Biochemist: The target is holo-[acyl-carrier-protein] synthase from Pseudomonadota: MIYGIGTDLVETSRITRLLEKYGERFARRLLTDEEWPEYAKSMQPAMFLAKRFAAKEALAKAFGTGIRHPVSLSHIGVTHDTLGKPYFKFHPELHTLVQNEGITRHHLSISDELNLACAFVILEK

The starting nanobody, numbered sequentially, is: QLQLVESGGGLVQAGGSMRLSCAASRNIRYLTVGWHRQAPGKQRELVAKIYLESLYYADSVKGRFTISRDNTKNTVYLQMNSLKVEDTAVYYCAAHDHSVNKSYWGQGTQVTVSS

Predicted complex (target, then binder):
């Protein structure tokens, strides 16, 4: 049974403007410590951040809350399995919400084309 | 379209210093620009990167190499100090333009560090 669905689109131009305005503080707020090493060495930092921003916003939409505690940027990690498939790694406080809502599985897909990143999230209960 | 031309390579003794230059055919202020190197029989690796105020260095060169840019000359530099024989490689300048999602490469410049 579907608990919720979320999708989000992010242009790299939005990310570059935020980086110009806020500097690395923007990336530090968006990314978890575990995500940072991969970001730091990316030759495509704007697209990297666009994908992560879209994924985390799509997740918040699937919860139906938007980004607000415990569904916060610092509680949402994005990682990949051995086949390169993206999935979420939740902070314990967010994991508690997931369990309380009866959510048993999640699905994350991320795509990009030109200057646009797209993410799609399904939460199952 | 962006053209990148590397210069400054050559022969240097271990422990010495060298500065590479990457001259761009247009403004580089908002590009991600990086230096990569490829030693014989090895894969190309990112050595240093600059994007806005953000810098990255590979662990093998931290504290010895410094990337910088001069936007008025459309040029990115790699200052290489305390050079080691293992730094011997062809060094390539690369840039990525986020607005069109395209990457550009220079032709490379040879750096040879003799013991």
């Amino acid at each position: 049974m579907i608990y919720g669905i979320g999708t989000d689109l992010v242009e790299t131009s939005r990310i570059t403007r935020l980086l110009e305005k806020y500097g690395e503080r923007f990336a530090r707020r968006l990314l978890t410590d575990e995500e940072w090493p991969e970001y730091a060495k990316s030759m495509q930092p704007a697209m990297f951040l666009a994908k992560r921003f879209a994924a985390k916003e799509a997740l918040a939409k699937a919860f139906g809350t938007g980004i607000r505690h415990p569904v916060s940027l610092s509680h949402i990690g994005v990682t990949h399995d051995t086949l390169g498939k993206p999935y979420f790694k939740f902070h314990p406080e967010l994991h508690t919400l997931v369990q309380n809502e009866g959510i048993t599985r999640h699905h994350l897909s991320i795509s990009d084309e030109l200057n646009l990143a797209c993410a799609f999230v399904i939460l199952e209960k | 379209q962006l053209q990148l031309v590397e210069s400054g390579g050559g022969l240097v003794q271990a422990g010495g210093s060298m500065r590479l230059s990457c001259a761009a055919s247009r403004n580089i202020r908002y590009l991600t620009v990086g230096w990569h190197r490829q030693a014989p029989g090895k894969q190309r690796e990112l050595v240093a990167k600059i994007y806005l105020e953000s810098l990255y260095y590979a662990d093998s060169v931290k504290g010895r190499f410094t990337i910088s840019r001069d936007n008025t000359k459309n040029t990115v530099y790699l200052q290489m100090n305390s050079l080691k024989v293992e730094d011997t490689a062809v060094y390539y300048c690369a840039a990525h333009d986020h607005s069109v999602n395209k990457s550009y490469w220079g032709q490379g410049t040879q750096v040879t560090v003799s013991s």

Structural biologist: Every structure and binding outcome here is predicted, and none is measured.

Biochemist: For the first trial, is the binder mutation H98W something I'd regret ordering?

Structural biologist: Probably; predicted binding gets far worse. In CDR3, H98 rests against target Q44, P45 and A46. With tryptophan, no reliable binding pose emerges, perhaps because the larger ring doesn't fit.

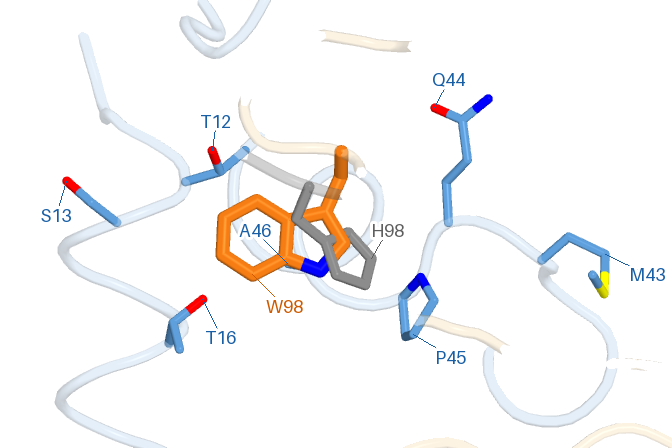
H98W beside target T12, S13, T16, M43, Q44, P45 and A46, with the old side chain gray, the new orange and target residues blue. These views use one predicted model apiece and draw its polar contacts as dashes; a bond that most other predictions lack is treated as absent in the text.

Biochemist: True or false: S99Y would outperform the parent, our best design so far.

Structural biologist: True, it is predicted to bind better and becomes the parent. S99 in CDR3 only grazes target N115. Tyrosine reaches the target helix at S13, T16, R17 and E20, hydrogen-bonding to E20, while binder H98 gains contact with target T16. Covering more helix probably helps.

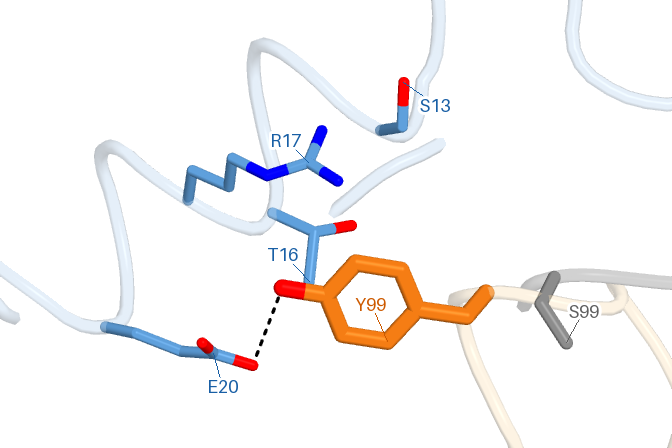
S99Y with target S13, T16, R17 and E20.

Biochemist: How does V33P alter the interaction?

Structural biologist: The modelled interaction is greatly diminished. V33 in CDR1 hardly meets target M43, yet the variant has no dependable pose. Proline restricts the backbone and removes its amide hydrogen, so it may distort the fold.

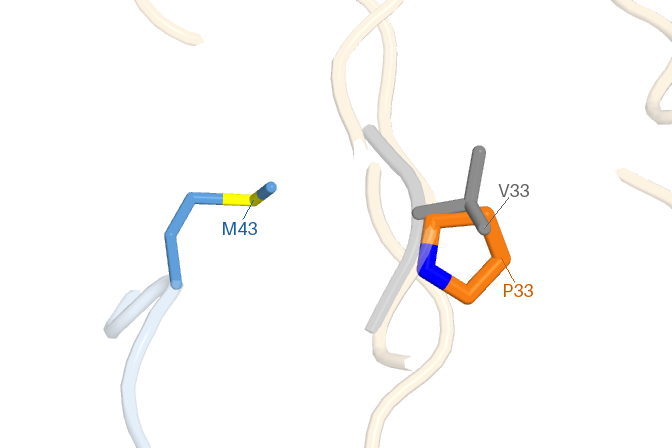
V33P laid onto the parent's pose, near target M43.

Biochemist: Would I regret ordering S54M with Y99F?

Structural biologist: Not really; predicted binding is about unchanged, so the parent stays. In CDR2, M54 trades serine's hydrogen bond to target E24 for packing against target L19 and E24. Binder F99 loses the helix contacts, but binder Y30 and Y51 gain hydrogen bonds to target E20 and T16, respectively. Gains and losses may cancel.

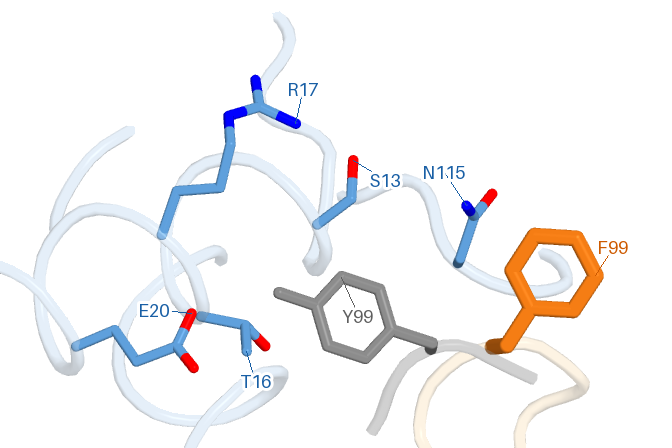
Y99F with target S13, T16, R17, E20 and N115.

Biochemist: True or false: Y30K would beat the parent.

Structural biologist: False, they are predicted to tie, and Y30 stays. Either side chain at this CDR1 position lies against target E20, with no salt bridge from lysine. Binder S54 loses its hydrogen bond to target E24, and Y99 its contact with target R17, at no evident cost.

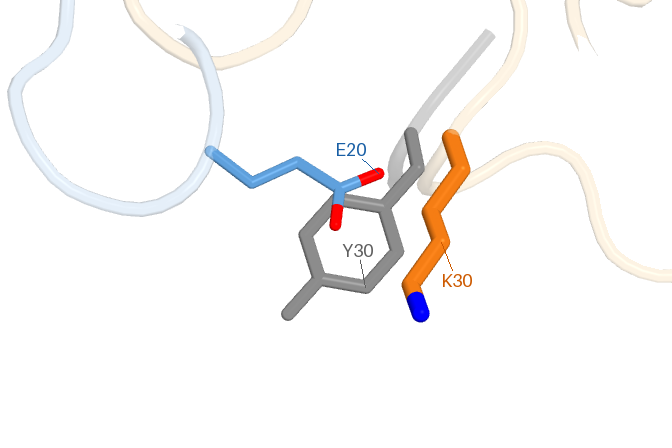
Y30K with target E20.

Biochemist: What does Y51S do to the interaction?

Structural biologist: It sharply weakens it in the prediction. Y51 in CDR2 sits against target L19 and P45, whereas serine holds no lasting contact. Binder Y99 also loses target R17 and E20, suggesting that the ring at 51 both covers a hydrophobic patch and steadies nearby contacts.

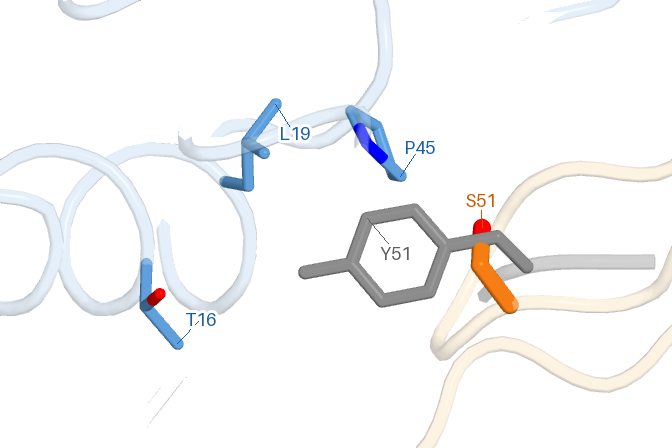
Y51S with target T16, L19 and P45.

Biochemist: Is H98N an order I'd regret?

Structural biologist: No, it improves predicted binding and joins Y99 in the parent. N98 gives up target Q44 but keeps T16, P45 and A46. Its backbone hydrogen-bonds to target T12 and T16, and its side chain to the backbone of A46. Binder H96 gains target M43, and binder N101 gains target M47 and N115. The compact amide seems to let CDR3 settle closer.

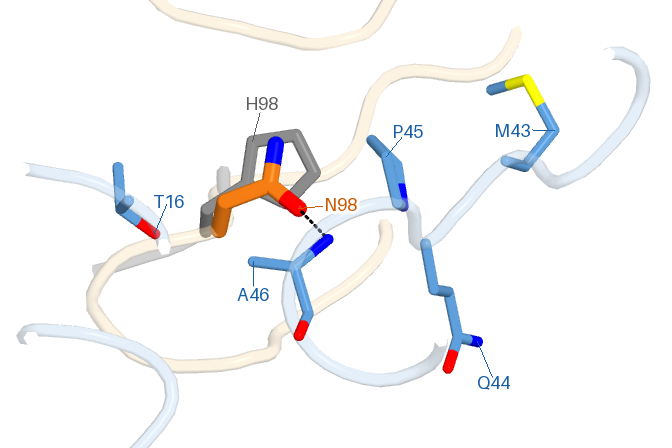
H98N with target T16, M43, Q44, P45 and A46.

Biochemist: True or false: L52E would outperform this parent.

Structural biologist: False, it is expected to bind worse. L52 in CDR2 leans on target L19 and E20. Glutamate gives up that packing and puts a negative charge beside E20, which probably repels it.

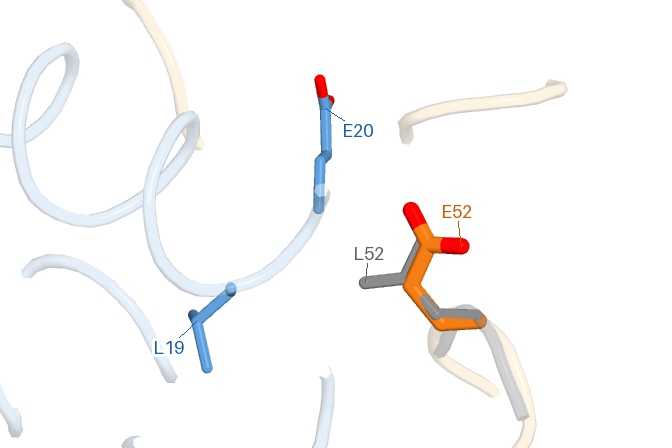
L52E with target L19 and E20.

Biochemist: How do Y51W and S54R together alter the interaction?

Structural biologist: It is predicted to be much weaker. Binder W51 keeps target L19 and P45 and hydrogen-bonds to Y39. Binder R54 forms a salt bridge with target E24 and touches W36, but approaches the target's positive R28. Meanwhile, binder L52 loses target L19 and E20, and binder L46 loses target K41. Crowding or repulsion could outweigh the new bonds; this trial can't separate the mutations.

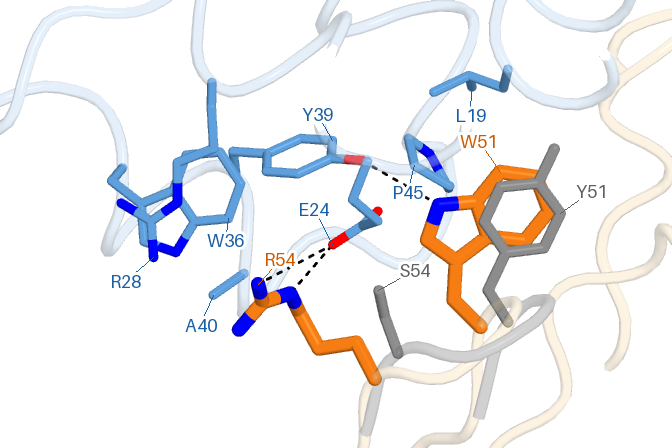
Y51W and S54R with target L19, E24, R28, W36, Y39, A40 and P45.

Biochemist: Would I regret G34Q, binding-wise?

Structural biologist: Probably; computed binding falls steeply. G34 in CDR1 only brushes target M43. Glutamine packs against it and hydrogen-bonds to its backbone, and binder W105 also gains contact, but binder T32, L46 and K49 all lose M43. Glycine probably leaves room that the methionine needs.

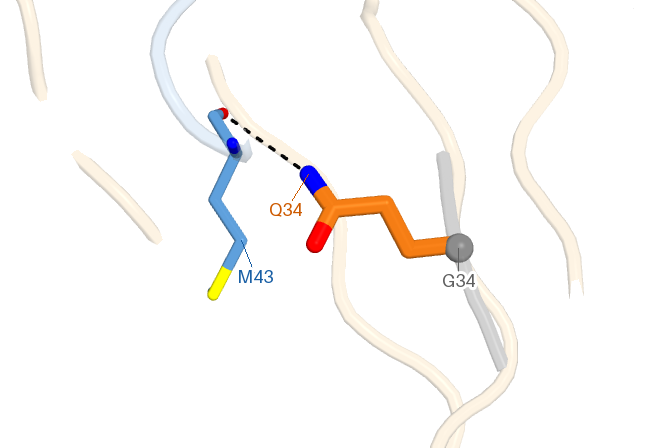
G34Q with target M43.

Biochemist: True or false: Y56G would bind better than the parent.

Structural biologist: False, it is predicted to fall far short. Y56 in CDR2 covers target A40 and K41, and with glycine the binder can't be placed confidently. Losing the ring and loosening the backbone may both contribute.

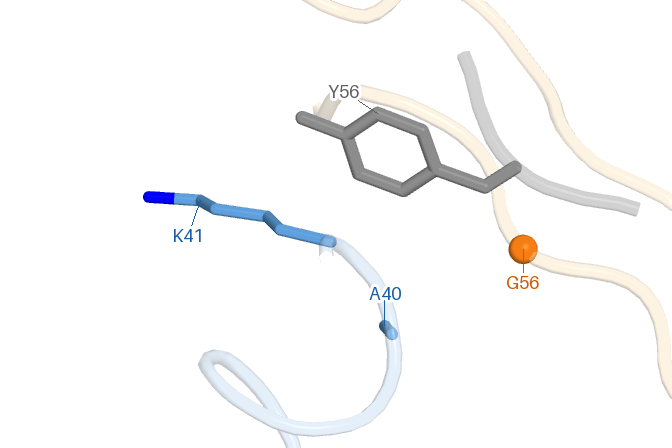
Y56G with target A40 and K41.

Biochemist: State how Y30D with V100I alters the interaction.

Structural biologist: The predicted interaction is enhanced, and both mutations carry forward. Binder D30 replaces packing against target E20 with a nearby like charge. In CDR3, V100 skims target N115, and I100 adds only glancing contact with target T12 and L114. These contacts don't explain the gain.

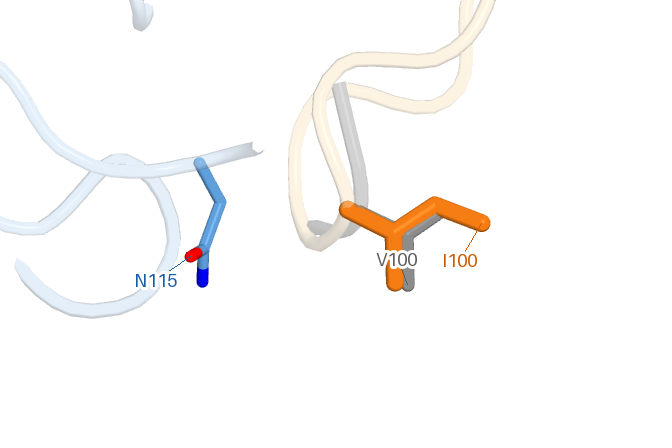
V100I with target N115.

Biochemist: Is D30K something I'd regret ordering?

Structural biologist: Not really; expected binding is about the same, so D30 stays. Lysine packs against target E20 and forms a salt bridge with it. Since opposite charges tie, this pairing seems to matter little.

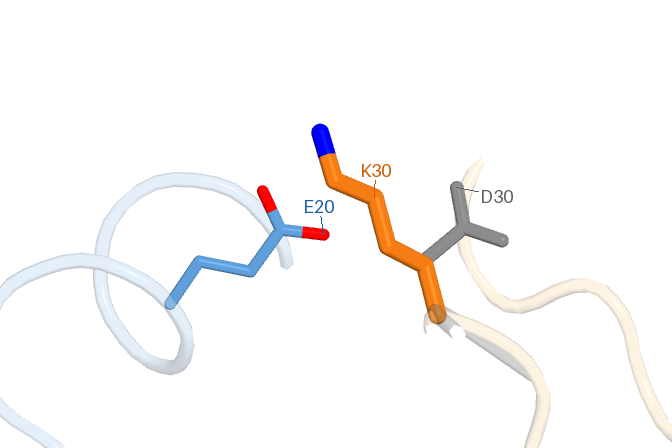
D30K with target E20.

Biochemist: True or false: T32F would outperform the parent.

Structural biologist: False, its modelled binding is far worse. Both side chains at this CDR1 position touch target M43 and P45. With phenylalanine, binder W105 gains M43 while binder L46, K49 and H96 lose it. The ring may push the methionine away from its usual partners.

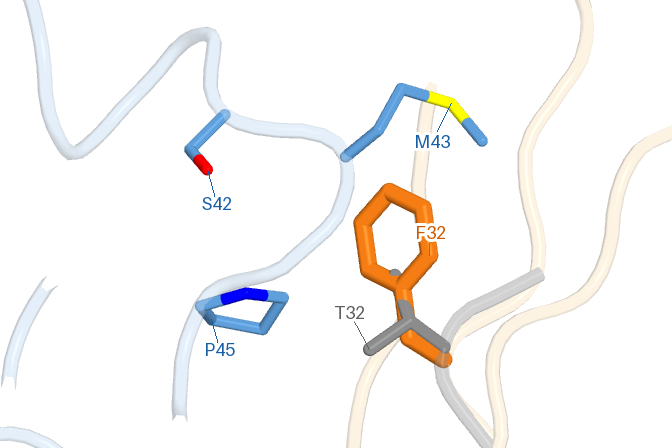
T32F with target S42, M43 and P45.

Biochemist: How does A94Y change the interaction?

Structural biologist: The computed interaction is diminished. A94 in CDR3 scarcely reaches target M43. Tyrosine packs against it, but binder H96 loses its own M43 contact, so the added bulk may displace a more useful partner.

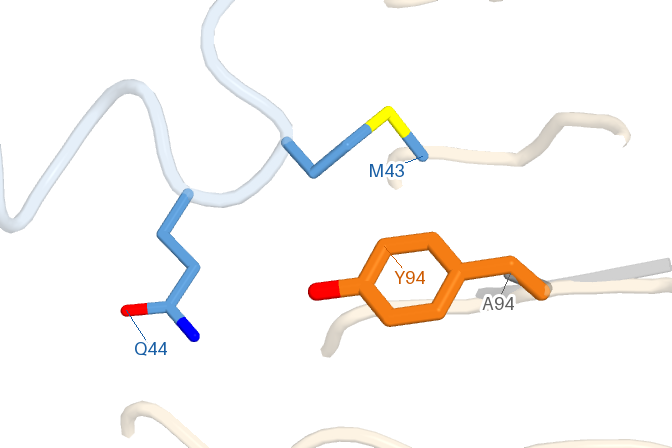
A94Y with target M43 and Q44.

Biochemist: Would I regret ordering N98H with Y99S?

Structural biologist: Probably; restoring these starting residues makes predicted binding far worse. Binder H98 keeps the backbone hydrogen bond to target T12 but loses the bonds to T16 and A46, and binder S99 gives up the helix from T12 to E20. That fits the earlier gains from N98 and Y99 separately.

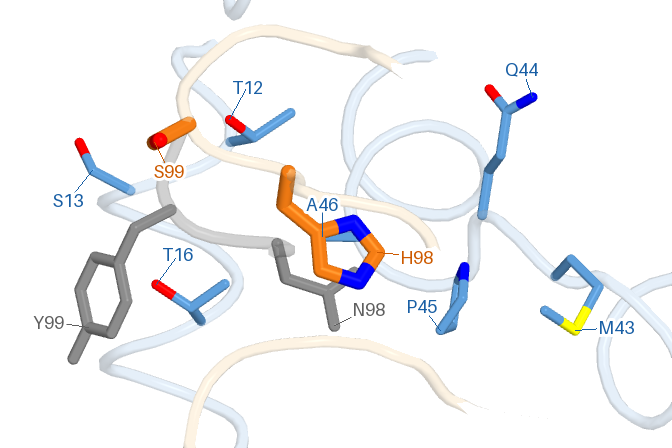
N98H and Y99S with target T12, S13, T16, M43, Q44, P45 and A46.

Biochemist: True or false: N98P would beat the parent.

Structural biologist: False, it is predicted to bind much more weakly. Binder P98 still touches target T16 and A46 but no longer hydrogen-bonds to them, and binder Y99 loses its bond to target T12 and contact with R17. Proline's lack of hydrogen-bond donors probably costs more than new bonds elsewhere in CDR3 repay.

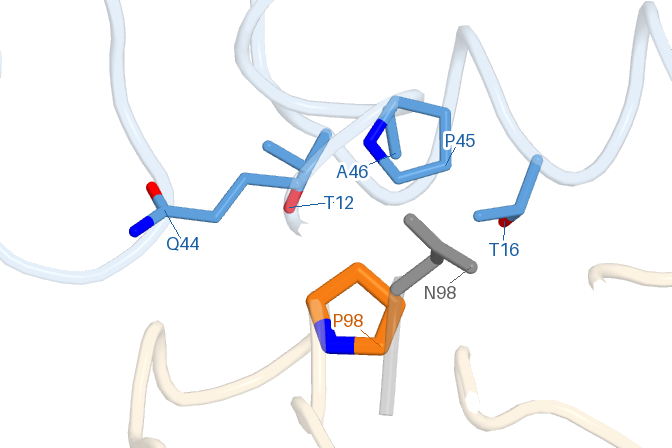
N98P with target T12, T16, Q44, P45 and A46.

Biochemist: Which design is best overall?

Structural biologist: The one carrying Y30D, H98N, S99Y and V100I, with a confidently modelled interface and far better predicted binding than the start: QLQLVESGGGLVQAGGSMRLSCAASRNIRDLTVGWHRQAPGKQRELVAKIYLESLYYADSVKGRFTISRDNTKNTVYLQMNSLKVEDTAVYYCAAHDNYINKSYWGQGTQVTVSS

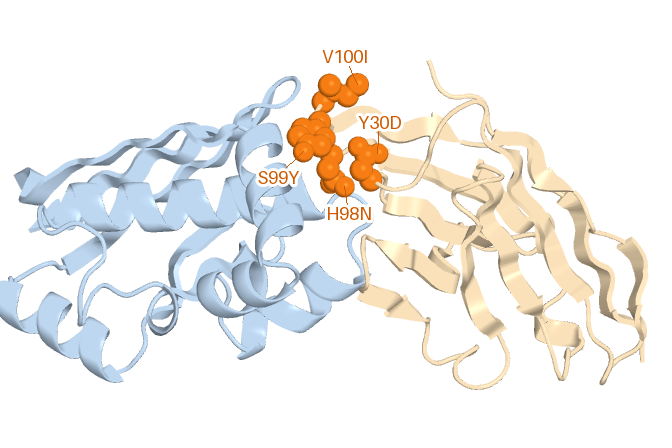
The final complex, with the target pale blue, the binder pale orange and side chains that differ from the start as orange spheres.

Biochemist: What does this target want from a binder?

Structural biologist: In CDR3, the predictions favor a compact hydrogen-bonding asparagine at 98, linking target T12, T16 and A46, and tyrosine at 99 along the helix, though phenylalanine ties when paired with S54M. In CDR2, they favor tyrosine at 51 and leucine at 52 against target L19, and tyrosine at 56 over target A40 and K41. Binder position 30 tolerates either charge, which hints that I100 helps, though that mutation is never tried alone.

They also favor keeping binder positions 32, 34 and 94 small, apparently so that target M43 stays among binder H36, L46, K49 and H96. They disfavor proline at binder 33 or 98, tryptophan at 98, glutamate at 52, stripping the ring from 51 or 56, and pairing W51 with R54. In these models, a new contact seldom pays when its bulk displaces existing ones.